# An Antibody Fv Against the Flagellar Secretion Chaperone FliS

Target, FliS from Bacillales: MGARTSAAAYQQNAFQTASPGELTLMLYNGCLKFIRLSVNAVEKNDYEAKNINVTKAQKIIRELMVTLRVENETTQQMLQLYDFAYDALVRANINNDVNALEEAASIITDFRDTWKEVIMIDRKQRHGSGVNR

Starting Fv: VH: QVQLVQSGAEVKKPGASVKVSCKASGYTFTSHGMNWVRQAPRQGLEWMGMIIPKAGITRYAQKFKDRVTMTRDTSTSTVYMELSSLRSEDTAVYYCARSSGIIALASGMDYWGQGTLVTVSS VL: DIVMTQTPLSLSVTPGQPASISCRSSESLVGFFNLSFLYWYLHKPGQPPQLLIYLVSVRYSGVPDRFSGSGSGTDFTLKISRVEAEDVGVYYCMQTRSDDPTFGGGTKVEIK

Predicted starting complex, target first:
């Protein structure tokens, strides 16, 4: 029946109403994906694909930097680390430097791992304990 | 196995400096912030500051900002806390404590060193 | 600095009975990602402090499920559903919402 298709759409939409933390994890994972693609492109001497994917990774880091509410020295330290990763991507793009790509990935991985468990537990609480009644 | 091993107890005179070391093992040293927390006799826990070993970025509690310096040596996976111009009030057990993530924000201090007693007496 | 106030200052509990510790902050601990940056530690005699609960309610790895945390904003609670002899020590709440993490004054838990 047609109503059952609508119920599936509602379930998909409810699943996709991610918290700010879940959206940030998506940005970290997306950034890491584009860095991996950049490494692959450099290894294949595909410098057009490398430039495209480095640029996408940089845009994600810029989004993280712009949306970060810098209100104290701790969030200023987060901004400094994001800037470190961005600068590594600039060097990597100019020099086709896989080590600089991996340096940026290391910083973004550390942020993702810092937040991952807690944000995923918060997501389960919202969806498992009360939201889906 | 995460382990934080601190340098031994120290006795100092007022006006001197002390440098406490904390050697980390069992994890990727540069992926976790490191905090220093002290406890004076019959007092609670007091955060002194932290260092992010990946970049050497430091953050100091306002109370200690003029007297504390935190450094790290990534080749030996060791952090250092130096406190200068010591006073009798600085007598305390000093702990290093690892952040569960790269920064103290969103991170608990999940592994602690054994503590280092620093005694300041005339 | 954010002041963290714990009550009671001490608890004497019959083994197997519940315990409840209150922590109140001078400012809201809601910050990044709408998370409340509140943590609970246990400082047992002769040992360094150990993390029990992070971000209000998330038990740290290896912490028994008899420990639970709750609360929001400025008011937080640690509950122990059944106190055991190994739970003796001083419990601290701590915040990382401000630049200077601060601890509560502690709550000593002992067995009757």
């Amino acid at each position: 029946m047609g109503a059952r298709t609508s119920a599936a759409a509602y379930q998909q939409n409810a699943f996709q109403t991610a918290s700010p933390g879940e959206l940030t994890l998506m940005l970290y994972n997306g950034c890491l994906k584009f860095i991996r693609l950049s490494v692959n492109a450099v290894e294949k001497n595909d410098y057009e694909a490398k430039n495209i994917n480095v640029t996408k990774a940089q845009k994600i880091i810029r989004e993280l930097m712009v949306t970060l509410r810098v209100e104290n020295e701790t969030t200023q330290q987060m901004l400094q680390l994001y800037d470190f990763a961005y600068d590594a991507l600039v060097r990597a793009n100019i020099n086709n430097d896989v080590n600089a790509l991996e340096e940026a990935a290391s910083i973004i991985t550390d942020f993702r791992d810092t937040w991952k468990e807690v944000i995923m537990i918060d997501r389960k609480q919202r969806h498992g304990s009360g939201v889906n009644r | 196995q995460v382990q934080l091993v601190q340098s031994g107890a120290e006795v100092k005179k007022p006006g001197a400096s002390v440098k406490v070391s904390c050697k980390a093992s069992g994890y990727t040293f540069t992926s976790h912030g490191m905090n220093w927390v002290r406890q004076a006799p019959r007092q609670g826990l007091e955060w002194m500051g932290m260092i992010i070993p990946k970049a050497g970025i430091t953050r100091y509690a306002q109370k200690f900002k003029d007297r504390v310096t935190m450094t790290r040596d990534t080749s030996t996976s060791t952090v250092y806390m130096e406190l200068s111009s010591l006073r009798s009030e600085d007598t305390a057990v000093y702990y290093c404590a690892r952040s569960s993530g790269i920064i103290a924000l969103a991170s608990g201090m999940d592994y602690w060193g054994q503590g280092t007693l620093v005694t300041v007496s005339s | 600095d954010i002041v963290m106030t714990q009550t009671p200052l001490s608890l004497s509990v019959t083994p197997g009975q519940p315990a409840s510790i209150s922590c109140r902050s001078s400012e809201s601990l809601v910050g990044f990602f709408n998370l409340s940056f509140l943590y609970w530690y246990l400082h047992k005699p002769g040992q360094p402090p150990q993390l029990l609960i992070y971000l209000v309610s998330v038990r740290y790895s290896g912490v028994p499920d008899r420990f639970s945390g709750s609360g929001s904003g400025t008011d937080f609670t640690l509950k122990i559903s059944r106190v055991e002899a190994e739970d003796v020590g001083v419990y601290y709440c701590m915040q990382t919402r401000s630049d200077d993490p601060t601890f509560g004054g502690g709550t000593k838990v002992e067995i009757k």

The site is largely helical. VH covers FliS around Q77, L81 and D110, while VL meets W115, V118 and the region around N72. Numbering is sequential along each chain, and residues without a VH or VL label belong to FliS. All structures and binding effects described here are computed, not measured.

## The surface from D110 to Q125

The first variant, VL S57I, replaces a CDR-L2 serine that grazes Q125. When it is introduced, predicted binding declines sharply. The complex cannot be modelled with confidence, so the contacts offer no explanation, and the starting Fv remains the working design.

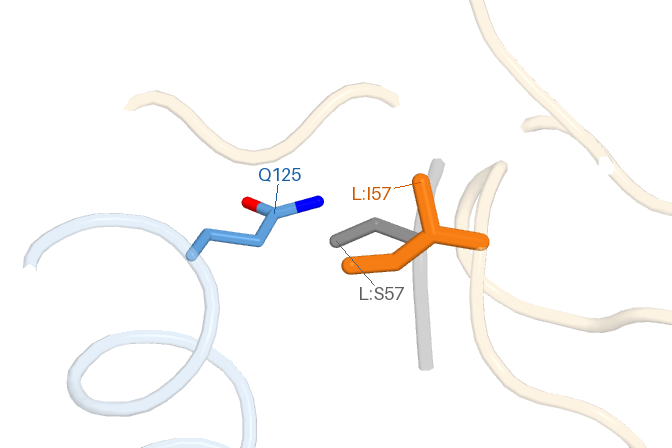
VL S57I beside Q125, with the old side chain gray, the new one orange and target residues blue. Dashes in these pictures mark polar contacts in a single prediction; a bond that most other predictions lack is treated as absent in the text.

VH T30I/VL L55Y alters a CDR-H1 threonine that brushes D110 and a CDR-L2 leucine resting on V118. Carrying both, the Fv is expected to bind less well than the working design. The isoleucine finds no stable partner, the tyrosine lies against I121, and VL D99 loses contact with N72 and E73. Neither replacement can be blamed alone.

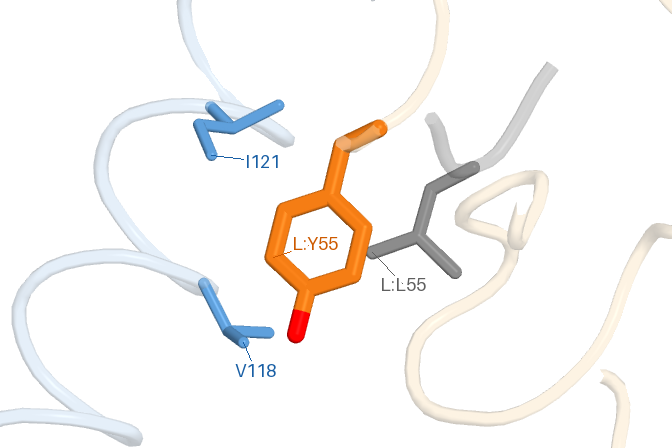
VL L55Y with V118 and I121.

VH G101R gives a side chain to a CDR-H3 position that scarcely reaches T114. Its predicted effect is to strengthen binding, and it enters the working design. The arginine lies along D113 and T114 and forms a salt bridge with E117. A long, positive side chain probably suits this acidic surface well enough to outweigh the loss of the bonds from VH S31 and VH K54 to D110.

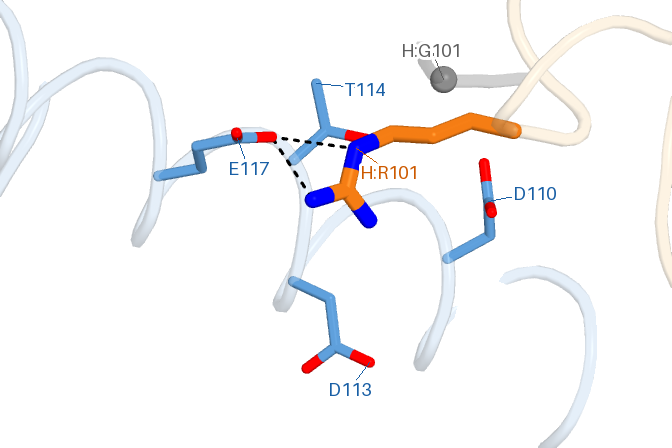
VH G101R with D110, D113, T114 and E117.

## The hydrophobic patches around W115 and F84

VH L105I reshapes a CDR-H3 leucine that contacts W115. When it is introduced, computed binding holds steady, and the leucine stays. Isoleucine keeps W115 and adds T114, suggesting that either branched hydrocarbon fits.

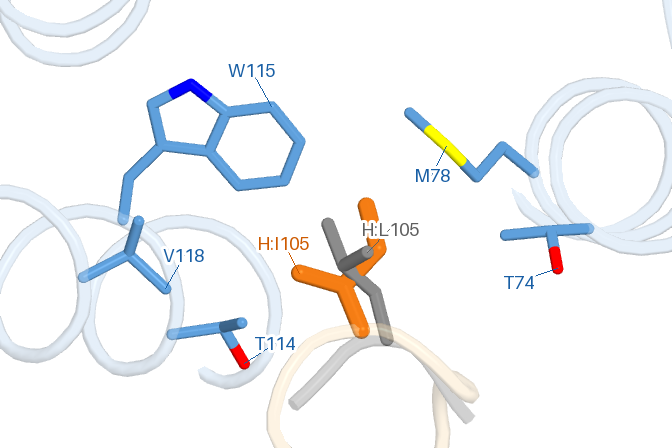
VH L105I with T74, M78, T114, W115 and V118.

VH K54L/VL F37Y replaces a CDR-H2 lysine lying against F84 and I107, and a CDR-L1 phenylalanine with no persistent contact. With this pair, the Fv is greatly improved in predicted binding, and both replacements are carried forward. The leucine meets F84, E103 and I107, while the tyrosine only skims V118. Leucine plausibly covers this largely nonpolar patch without the cost of burying a charge, although no variant separates the two contributions.

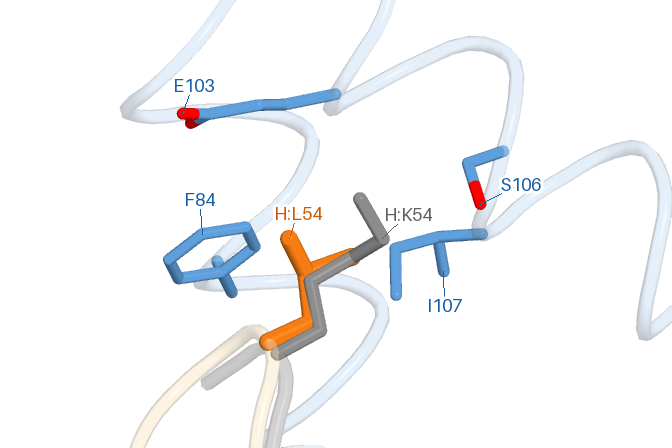
VH K54L with F84, E103, S106 and I107.

VH A106F enlarges a CDR-H3 alanine in marginal contact with T114 and V118. It leaves modelled binding about where it was and is not retained. The ring settles on both residues, but VH L105 shifts from T114 and W115 to T74, and VH I103 leaves L81. New packing appears to displace old.

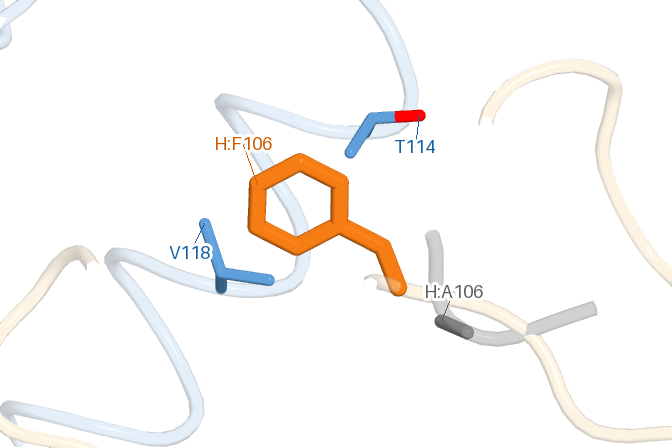
VH A106F with T114 and V118.

VH R101G/I103V removes the arginine paired with E117 and shortens a CDR-H3 isoleucine that touches L81, F111 and T114. When both are introduced, predicted binding falls steeply. Glycine merely grazes D110, while valine keeps L81, F111 and the backbone hydrogen bond to D110 but loses T114. The earlier gain from VH G101R alone implicates the missing arginine, though the valine's share is unresolved.

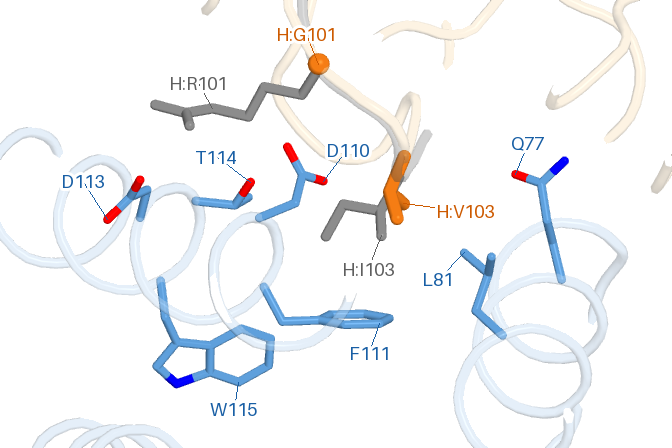
VH R101G/I103V with Q77, L81, D110, F111, D113, T114 and W115.

VL F33Y adds a hydroxyl to a CDR-L1 ring seated on W115 and V118. Carrying it, the Fv is essentially unchanged in computed binding. Tyrosine also reaches I119 and D122 and hydrogen bonds to the G21 backbone. That bond may only repay the cost of taking the hydroxyl out of water.

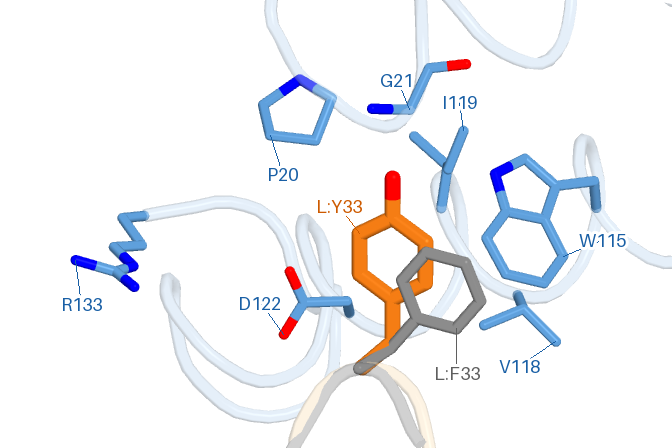
VL F33Y with P20, G21, W115, V118, I119, D122 and R133.

VL F33G removes the same ring from W115 and V118. This leaves predicted binding much as it is, and the working design keeps phenylalanine. Glycine has only glancing contact with V118 and D122, so the ring seems to contribute less than its packing suggests.

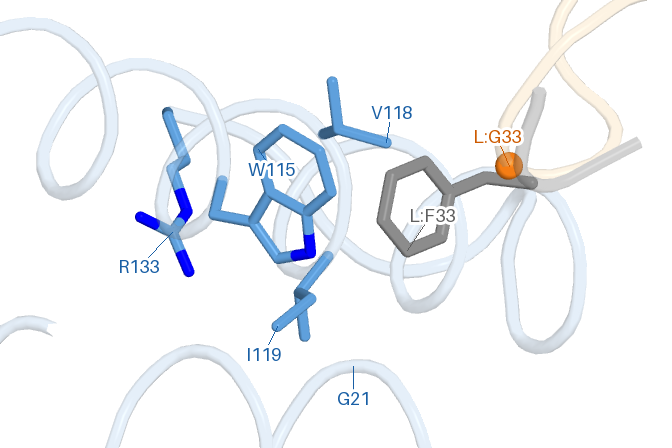
VL F33G with G21, W115, V118, I119 and R133.

VH L105N puts a polar amide in place of the leucine against T114 and W115. When it is introduced, modelled binding declines. Asparagine just brushes T74, and VH I103 loses L81 and T114. Since isoleucine is tolerated here, the position probably needs nonpolar bulk rather than an exact shape.

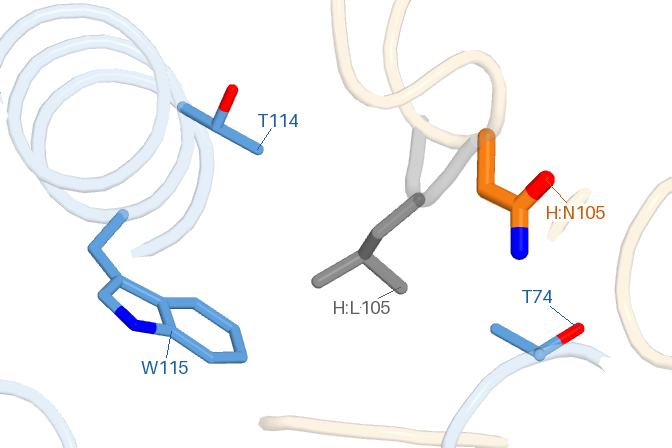
VH L105N with T74, T114 and W115.

## CDR-H2 and the helix from E73 to F84

VH R59H replaces an arginine that rests against E73. With histidine, the Fv is expected to bind about as well as the working design, which keeps arginine. The E73 contact persists, suggesting that it does not depend on a full positive charge.

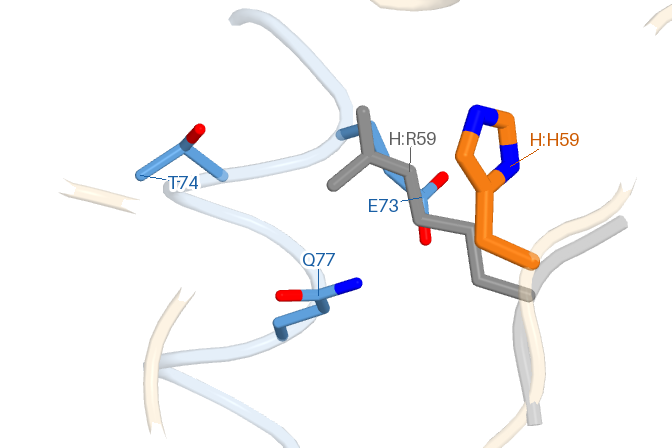
VH R59H with E73, T74 and Q77.

VH I52F places a ring where isoleucine contacts Q77 and L81. Its computed effect is to weaken binding. Phenylalanine retains L81 but trades Q77 for I107, perhaps because a large, flat side chain fits this space less well than a compact one.

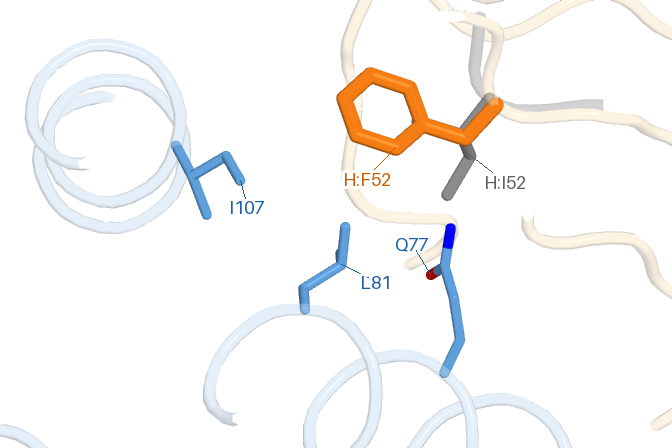
VH I52F with Q77, L81 and I107.

## The VL loops, from E71 to Q125

VL G31Y replaces a CDR-L1 glycine that has no lasting contact with FliS. When it is introduced, predicted binding improves, and the tyrosine joins the working design. It hydrogen bonds to E71 and N72, while VH R59 and VH L105 gain contact with T74. The benefit may come from extending the interface along this target loop.

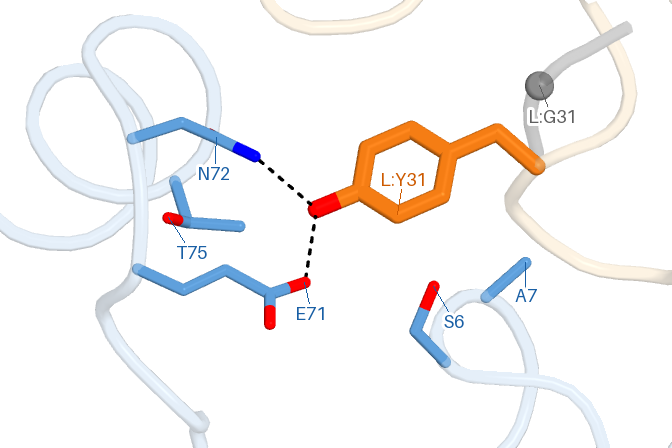
VL G31Y with S6, A7, E71, N72 and T75.

VL L35F/D99S alters a CDR-L1 leucine on V118, I121 and D122, and a CDR-L3 aspartate that skims T74. Carrying the pair, the Fv is about level in modelled binding, and neither replacement is kept. Phenylalanine adds Q125, and serine hydrogen bonds to the E73 backbone. VH K65 forms a salt bridge with E73, but the negative VL D100 also approaches it, possibly cancelling the gains.

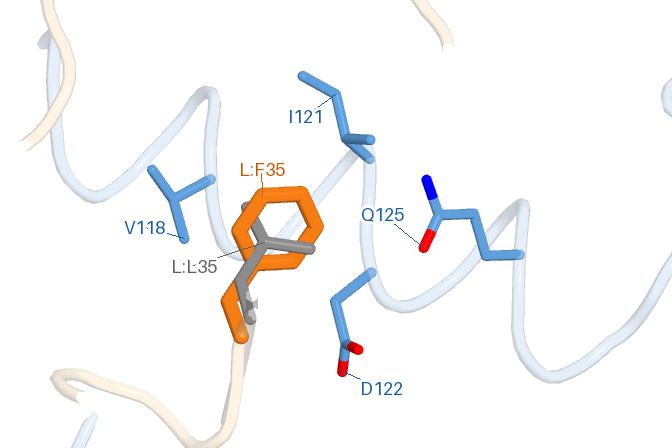
VL L35F with V118, I121, D122 and Q125.

VL Y31F/R97G removes the hydroxyl from the tyrosine bonded to E71 and N72, along with a CDR-L3 side chain that grazes T74. Together they leave predicted binding roughly as it is and are not adopted. Phenylalanine lies on N72 and T74, and the glycine backbone hydrogen bonds to T74. The ring may therefore matter more than the hydroxyl, although the glycine could be masking a loss.

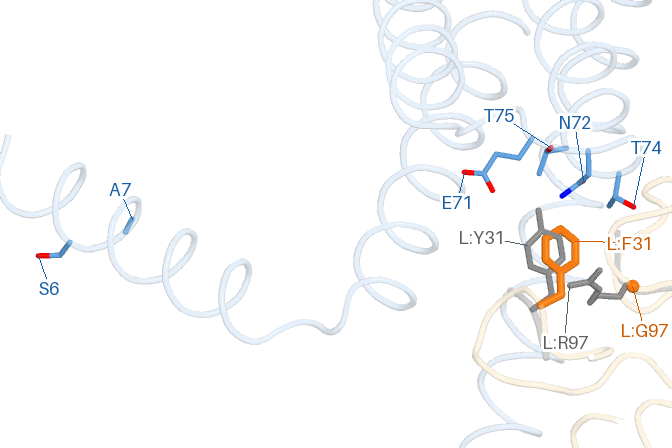
VL Y31F/R97G with S6, A7, E71, N72, T74 and T75.

VL L35Y/R59Y replaces the leucine on V118, I121 and D122, and a CDR-L2 arginine with no regular partner. When both are introduced, computed binding holds steady, and the working design stands. VL Y35 keeps the leucine's contacts and hydrogen bonds to Q125, while VL Y59 remains unengaged. As with phenylalanine, reaching Q125 seems to add little.

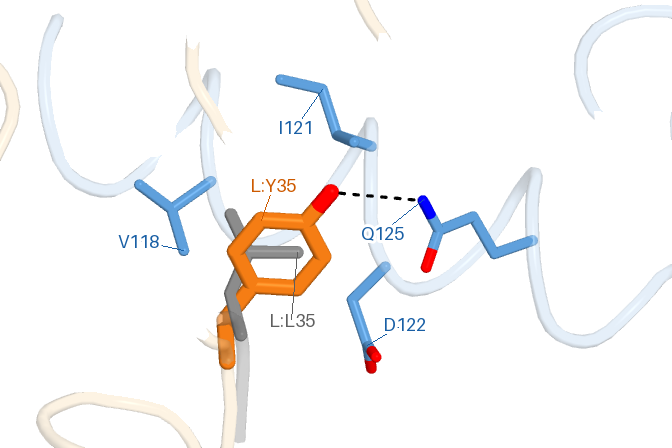
VL L35Y with V118, I121, D122 and Q125.

VL F32V shrinks a CDR-L1 residue nestled among L68, T75, M78 and W115. Carrying it, the Fv shows little change in predicted binding, and phenylalanine is retained. Valine makes no stable contact, but backbone hydrogen bonds appear from VH A104 to Q77 and from VL S98 to T74. This rearrangement may compensate for the lost packing.

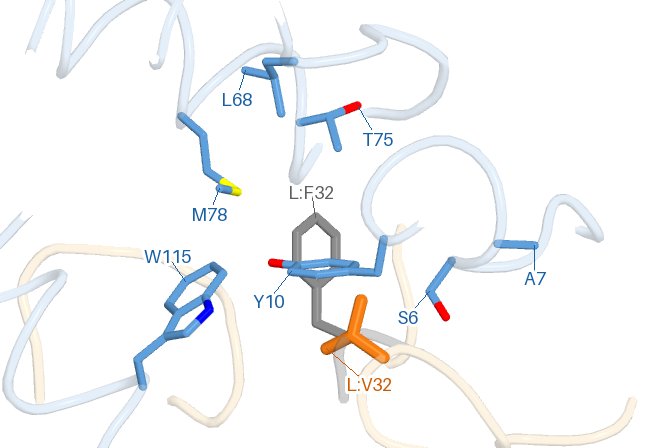
VL F32V with S6, A7, Y10, L68, T75, M78 and W115.

## The interface as a whole

The best design carries VH K54L/G101R and VL G31Y/F37Y. Its interface is modelled with confidence, and it is predicted to bind far better than the starting Fv.

Final Fv: VH: QVQLVQSGAEVKKPGASVKVSCKASGYTFTSHGMNWVRQAPRQGLEWMGMIIPLAGITRYAQKFKDRVTMTRDTSTSTVYMELSSLRSEDTAVYYCARSSRIIALASGMDYWGQGTLVTVSS VL: DIVMTQTPLSLSVTPGQPASISCRSSESLVYFFNLSYLYWYLHKPGQPPQLLIYLVSVRYSGVPDRFSGSGSGTDFTLKISRVEAEDVGVYYCMQTRSDDPTFGGGTKVEIK

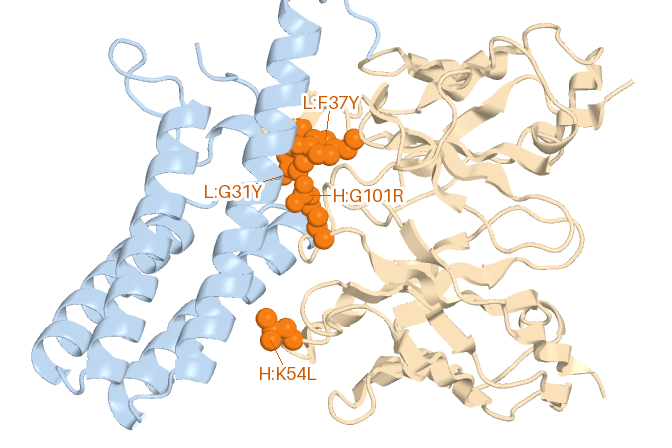
The final complex, with FliS pale blue, the Fv pale orange and the side chains that differ from the start as orange spheres.

Against FliS, the predictions favor nonpolar packing on the helices, supported by an arginine at VH 101 that pairs with E117. They also favor tyrosine at VL 31 beside E71 and N72, where phenylalanine may serve too. Leucine at VH 54, over F84 and I107, is favored in combination with tyrosine at VL 37. Aliphatic side chains suit the center of the site: isoleucine at VH 52 against Q77 and L81, and leucine or isoleucine at VH 105 against W115.

The models disfavor phenylalanine at VH 52, asparagine at VH 105, isoleucine at VL 57, and the pairs VH T30I/VL L55Y and VH R101G/I103V. Contact alone is a poor guide to predicted binding, since added rings at VH 106 or VL 35 bring no evident gain, and the ring at either VL 32 or VL 33 can be removed singly at little cost. The clearest individual gains come where a glycine gives way to a side chain that reaches, and chemically complements, the nearby FliS surface.